Swapping side chains on a minibinder for Cytosolic protein

The target is known as Cytosolic protein, and this sequence may be a single domain of it: MAKHSSESWKQDHPSTLFGNSVQRADRAVKQAMSHPQEIAVEHAFNSIEHAENAYQNAMEHNEHLDMVEQNKDHLETLKQQLDEVDQIVEEKQF

The starting minibinder: SEKLKEYLKRKAELKAQFDELYEQQKAILAAGLDSEEAQREFHRLMRQSQKAIFAMIDLAHAAGDVAARATINEARQMMAQLRTIQSDFLNQ

Predicted complex (target, then binder):
């Protein structure tokens, strides 16, 4: 079924899952910045959406809020960076 | 209060913006994805819809515990709608 045990899933803390999702979004945004194409930008938007959902799950657990807010600040920076890349892609559309 | 009125106004504006974008995406799918222009416009509307969702979540974060719950539920419903229309796009 899953590639790792079901106990592994139960041990993951929502704040850690959120941090991981922000790191994935960071990589996707950096790829879109390097290759400003619609597909890369759309993938980065999807990664940020996943991170936003993970943020809400982390806030509902109400633990490690300083770490959660640090990662949220990072995520907000990524949104700004992606918006700039998206404007470049839209201006270059044929 | 004045803050509550501004919050509710902004929430309604974001929802209306999302609903308009969603209707435009549906209209493109109904007309067909035969041209590169239609596909590019669909992708552009998708990204704008996601921005409206992000703004809704940011609004909830700023509002605090009780008012935020209803706004987060709306954002999650908007996400579900967007995933549905994204799936419809991919299946054409």

Every structure and change in binding described here was predicted by computation, and none was measured.

1. The binder's I53→Y mutant was predicted to bind the target less avidly than the starting sequence, which remained the working design. On the binder's second helix, I53 had made no lasting contact with the target. The tyrosine reached the target's E49, and the binder's Q86 picked up a hydrogen bond to the target's N46. These added contacts did not explain the setback.

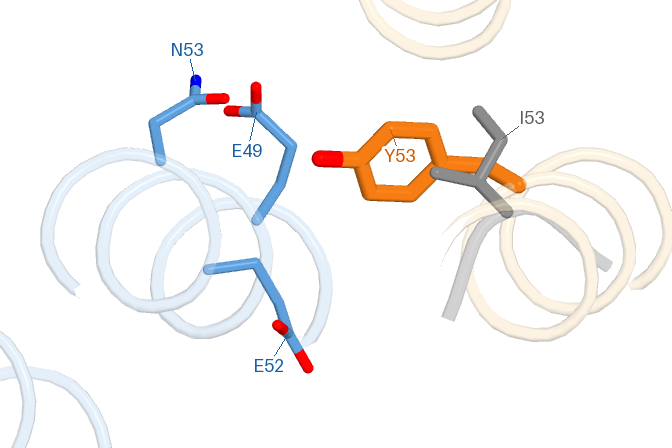
The I53→Y swap near target residues E49, E52 and N53, with the old side chain in gray, the new one in orange and the target's residues in blue. Dashes in these pictures mark polar contacts in a single prediction; the text goes by what most predictions agree on, which may be fewer bonds.

2. For R76→K, the prediction was essentially no change from the working design. From the binder's third helix, R76 had formed a hydrogen bond with the target's N57 and a salt bridge with its E60. Lysine kept the salt bridge and traded the hydrogen bond for packing against the target's Q56. Either positive side chain seemed to serve, and R76 stayed.

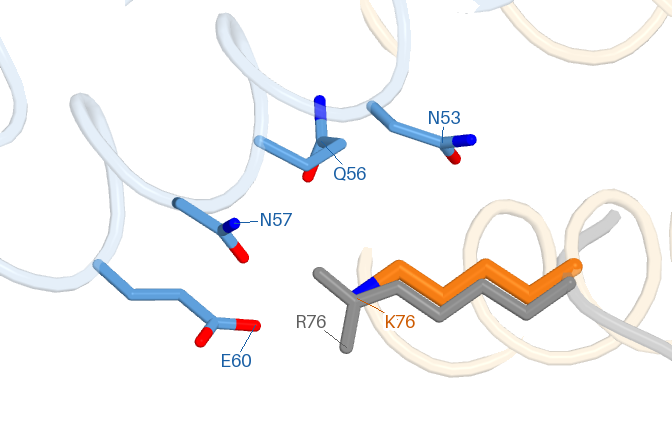
The R76→K swap with target residues N53, Q56, N57 and E60.

3. With R40→P, computed binding came out about equal to that of the working design. The arginine, on the second helix, had rested against the target's E38 and Q93. Proline only grazed E38, while the binder's M79 gained a contact with the target's N53. The arginine's packing appeared dispensable, but removing it offered no advantage, so the swap was dropped.

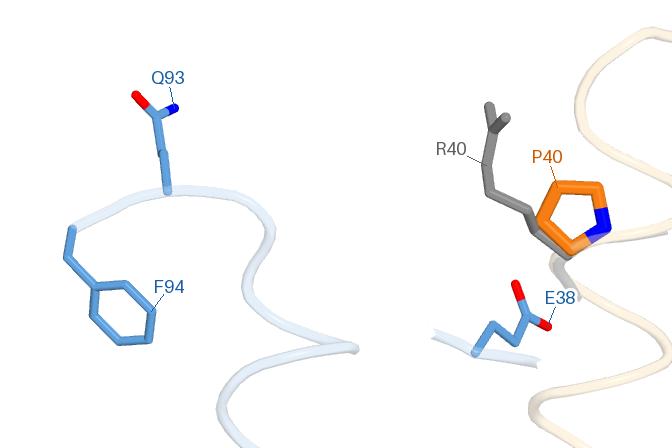
The R40→P swap beside target residues E38, Q93 and F94.

4. The R47→Y mutant was expected to bind far less avidly than the working design. On the second helix, R47 had lain against the target's F45 and formed salt bridges with its D86 and E90. The candidate could not be placed reliably on the target, so the tyrosine's contacts were unknown. A likely cause was the loss of a positive charge facing those acidic residues, and R47 was kept.

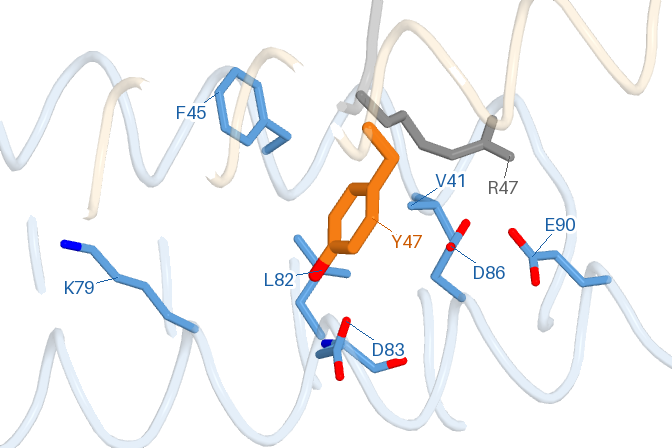
The R47→Y swap among target residues including V41, F45, D86 and E90.

5. H61→W amounted to no real change in predicted binding. Near the end of the second helix, the histidine had hydrogen-bonded to the target's Y55, whereas tryptophan packed against both Y55 and the target's M59. Giving up a polar contact for a broader nonpolar one looked like an even trade, and the working design stood.

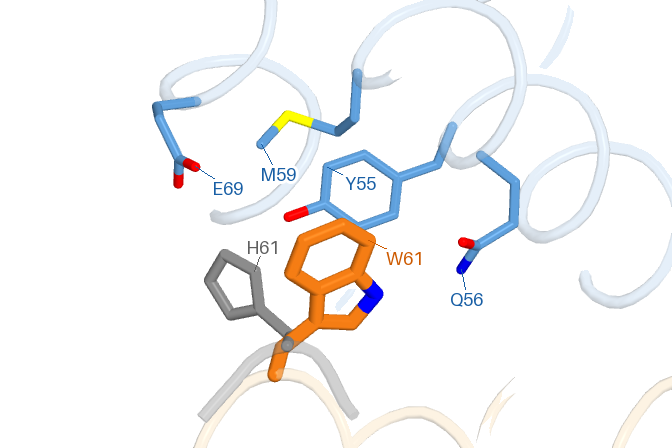
The H61→W swap with target residues Y55, Q56, M59 and E69.

6. With F54→Y, modelled binding came out far weaker than for the working design. F54 had sat on the second helix at the heart of the interface, surrounded by the target's F45, I48, E49, E52 and K79. No dependable bound arrangement emerged for the candidate, which was discarded. Tyrosine adds only a hydroxyl, so the site may have lacked either the room or a suitable partner for a polar group at the ring's tip.

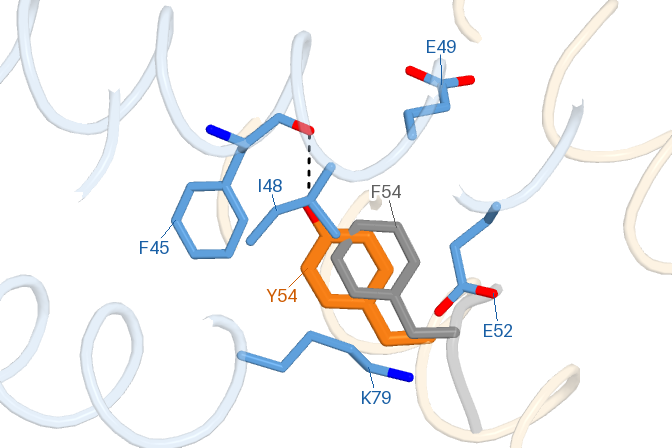
The F54→Y swap among target residues F45, I48, E49, E52 and K79.

7. R47→N + F54→K was predicted to be a large regression from the working design. It removed both the arginine that paired with the target's D86 and E90 and the ring that nestled against its F45 and I48. The resulting complex was too uncertain to read new contacts from. Neither swap could be blamed separately, though the outcome fitted the earlier sensitivity of both positions, and neither was kept.

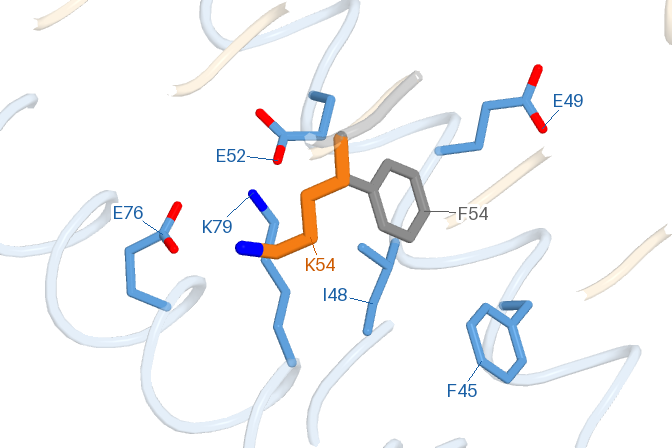
The F54→K swap laid onto the earlier design's pose, with target residues including F45, I48, E52 and K79.

8. With Q50→Y + Q86→N, predicted binding was about level with the working design. On the second helix, Q50 had touched the target's F45 and hydrogen-bonded to its N46 and E49. Tyrosine lay against the same residues and kept the bond to N46. On the third helix, Q86 had only brushed the target, as did the asparagine replacing it. Extra packing by the binder's M46 and R47 brought no evident net benefit, and the pair was left behind.

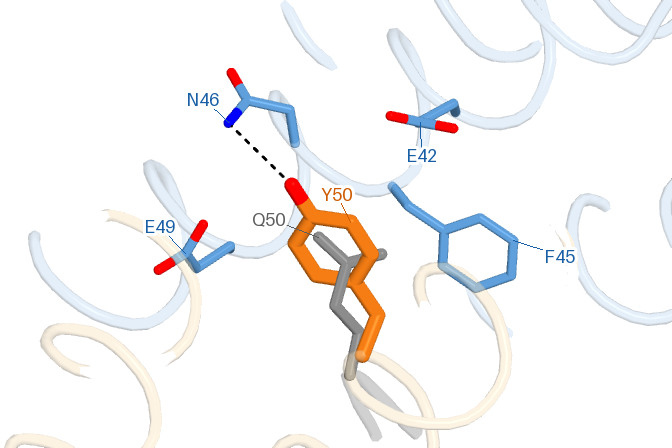
The Q50→Y swap with target residues E42, F45, N46 and E49.

9. The R44→Q + R76→I mutant was expected to bind much as the working design did. R44, on the second helix, had leaned on the target's E90, while glutamine scarcely reached its Q93. Isoleucine at binder position 76 gave up the polar links to the target's N57 and E60 and settled against its N53. Other contacts reshuffled, including the loss of a salt bridge from the binder's K51 to the target's D83. Neither arginine looked essential, though both remained in place.

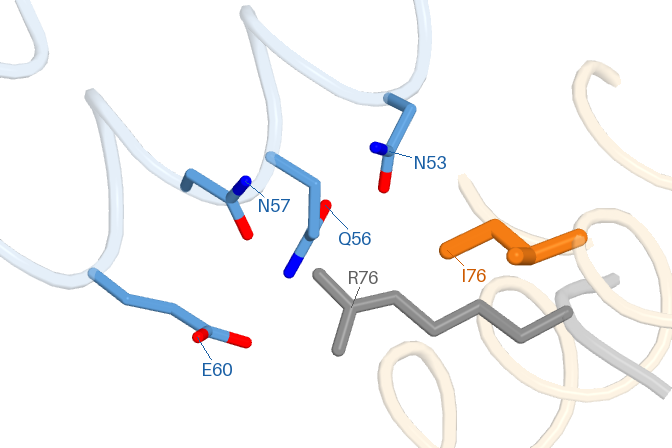
The R76→I swap near target residues N53, Q56, N57 and E60.

10. For I57→R, the prediction was a step back from the working design. The isoleucine, on the second helix, had packed against the target's E52. Arginine kept that contact and added a salt bridge to the target's E49, but the binder shifted. Its R69 gained a salt bridge to the target's E60, while its Q50 lost the hydrogen bond to the target's N46 and its I72 left the target's Q56. The new charge pairs may have come at the expense of overall fit, and I57 was retained.

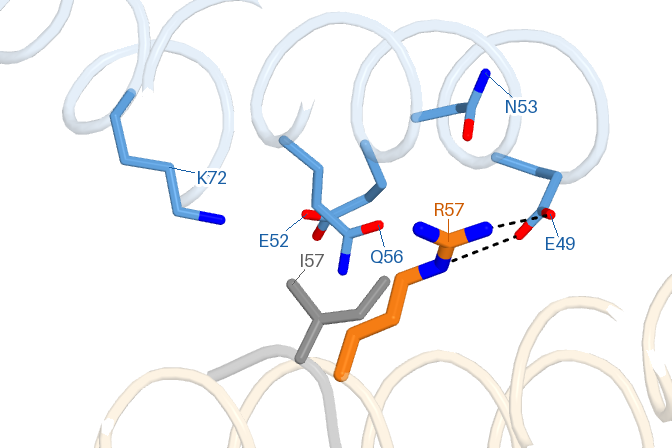
The I57→R swap with target residues E49, E52, N53, Q56 and K72.

11. With H61→Q, computed binding came out roughly the same as for the working design. Glutamine lost the histidine's hydrogen bond to the target's Y55 and made only glancing contact with that residue and the target's K72. As with tryptophan, the hydrogen bond seemed to matter little, and the swap was not adopted.

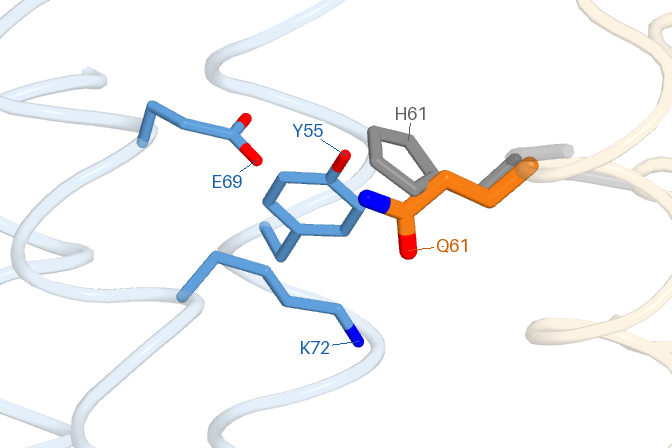
The H61→Q swap beside target residues Y55, E69 and K72.

12. The H61→V + R69→H mutant was predicted to bind far more avidly, and it became the working design. Valine replaced the hydrogen bond to the target's Y55 with packing against its Y55 and M59. On the third helix, R69 had lacked a steady partner, but histidine lay against the target's Q56 and hydrogen-bonded to its E60. The binder's R76 also gained a hydrogen bond to the target's N53, while the binder's K51 lost its salt bridge to the target's D86. Smaller side chains may have let this end of the binder seat better, though neither swap was tested alone. Tryptophan had reached Y55 and M59 without benefit, so merely touching them was unlikely to be the whole explanation.

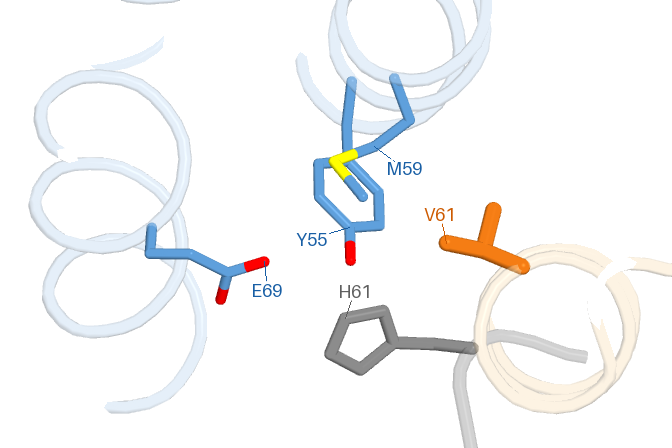
The H61→V swap with target residues Y55, M59 and E69.

13. H43→G was a predicted improvement on the working design and was carried forward. The histidine, on the second helix, had packed against the target's E42, which glycine hardly touched. Farther away, the target's N53 lost its hydrogen bond with the binder's R76 and gained packing from the binder's M79. Glycine usually costs a helix some stability, and the contacts gave no clear reason for the gain, although relief of crowding near E42 was one possibility.

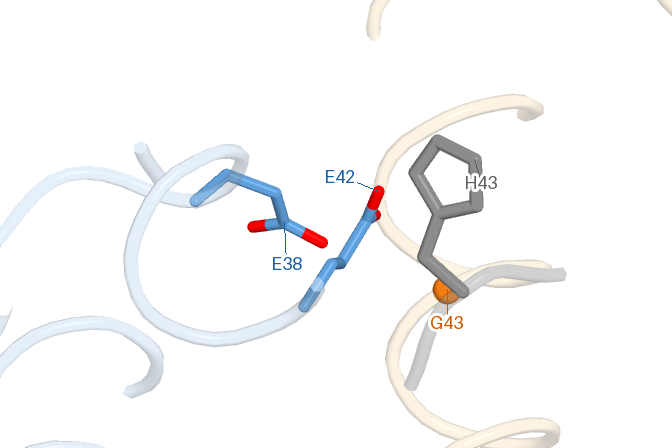
The H43→G swap near target residues E38 and E42.

14. With K51→R, modelled binding came out stronger, and the swap joined the working design. Lysine, on the second helix, had rested on the target's F45 and paired with its D83. Arginine did the same and also bridged to the target's D86, plausibly because its broad charged tip could span the neighbouring carboxylates. Contacts changed elsewhere too: the binder's I57 and H69 engaged the target's Q56 as the binder's I72 let go, and the hydrogen bond from H69 to the target's E60 showed up again.

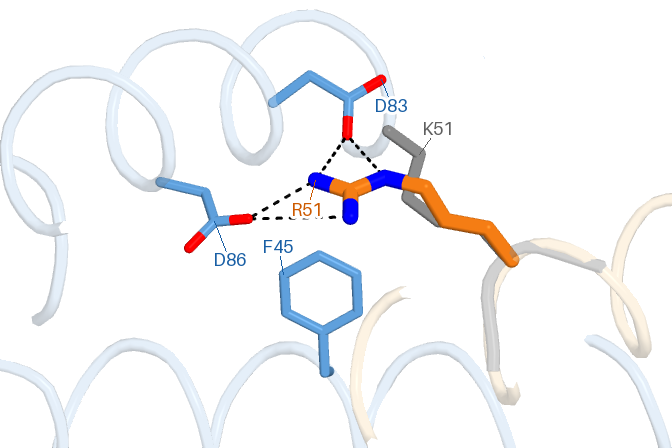
The K51→R swap with target residues F45, D83 and D86.

15. The R51→K + D58→H mutant was expected to bind far less avidly than the working design. Returning to lysine cost the salt bridge to the target's D86. D58, also on the second helix, had paired with the target's K72 and K79 despite lying near its like-charged E52 and E76. Histidine hydrogen-bonded to those glutamates and packed against the target's E52, Y55 and K72, but the bridges to the lysines disappeared. The binder's H69 also lost hold of the target's Q56 and E60. Undoing a helpful swap probably explained part of the drop, and losing the aspartate's charge may have added to it. Both swaps were set aside.

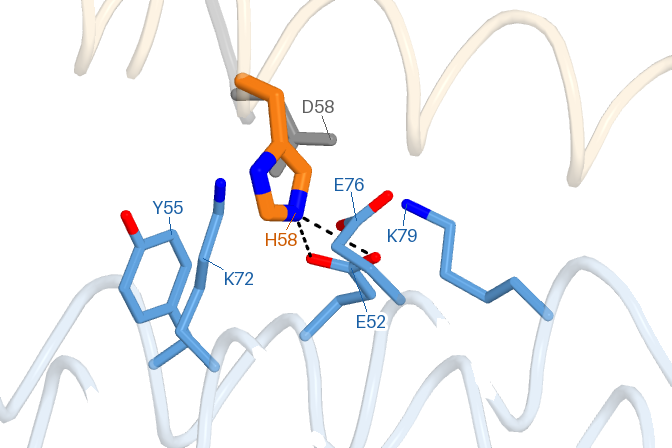
The D58→H swap among target residues E52, Y55, K72, E76 and K79.

16. For R51→L, the prediction was a steep decline from the working design, which kept its arginine. That side chain had combined packing on the target's F45 with salt bridges to its D83 and D86. The candidate yielded no trustworthy placement on the target. Leucine can pack against a ring but cannot pair with an aspartate, which suggested that positive charge mattered here.

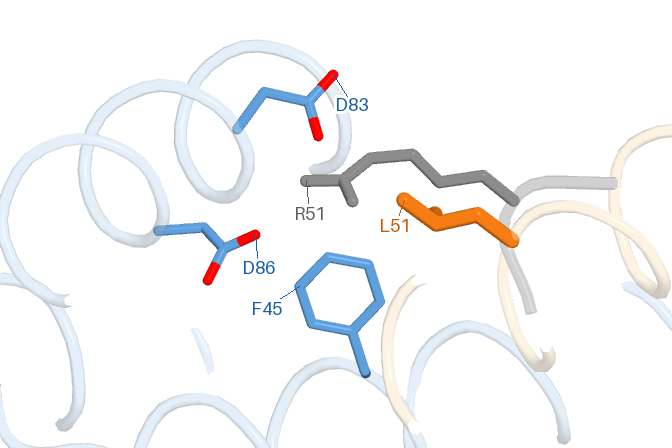
The R51→L swap laid onto the earlier design's pose, with target residues F45, D83 and D86.

The best design overall was candidate 14, carrying H43→G + K51→R + H61→V + R69→H. It was predicted to bind far better than the starting minibinder, with a confidently modelled interface.

Its sequence: SEKLKEYLKRKAELKAQFDELYEQQKAILAAGLDSEEAQREFGRLMRQSQRAIFAMIDLAVAAGDVAAHATINEARQMMAQLRTIQSDFLNQ

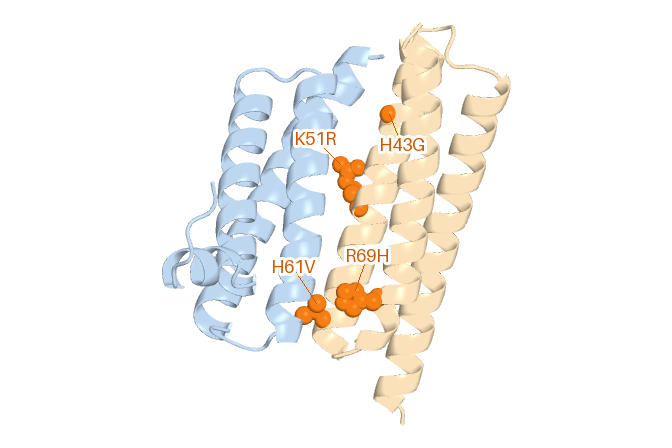
The whole final complex, with the target in pale blue, the binder in pale orange and the side chains that differ from the start as orange spheres.

Against this largely acidic helical surface, the predictions favored a binder with a nonpolar anchor flanked by well-placed charges. The anchor was the binder's F54, set against the target's F45 and I48. On one side, arginines at binder positions 47 and 51 met the acidic patch around the target's D83, D86 and E90, with arginine preferred to lysine at 51. On the other, the binder's D58 paired with the target's K72 and K79 and seemed worth keeping, although it was never changed alone.

Around that core, the predictions favored glycine over histidine at binder position 43, and valine at 61 together with histidine at 69, facing the target's Y55, Q56, M59 and E60. Binder positions 40, 44, 50, 76 and 86 tolerated the replacements tried. The swaps to avoid were those that put a polar group at 54 or removed the positive charge at 47 or 51. Tyrosine at 53 and arginine at 57 were also disfavored: each added contacts with the target and still weakened predicted binding.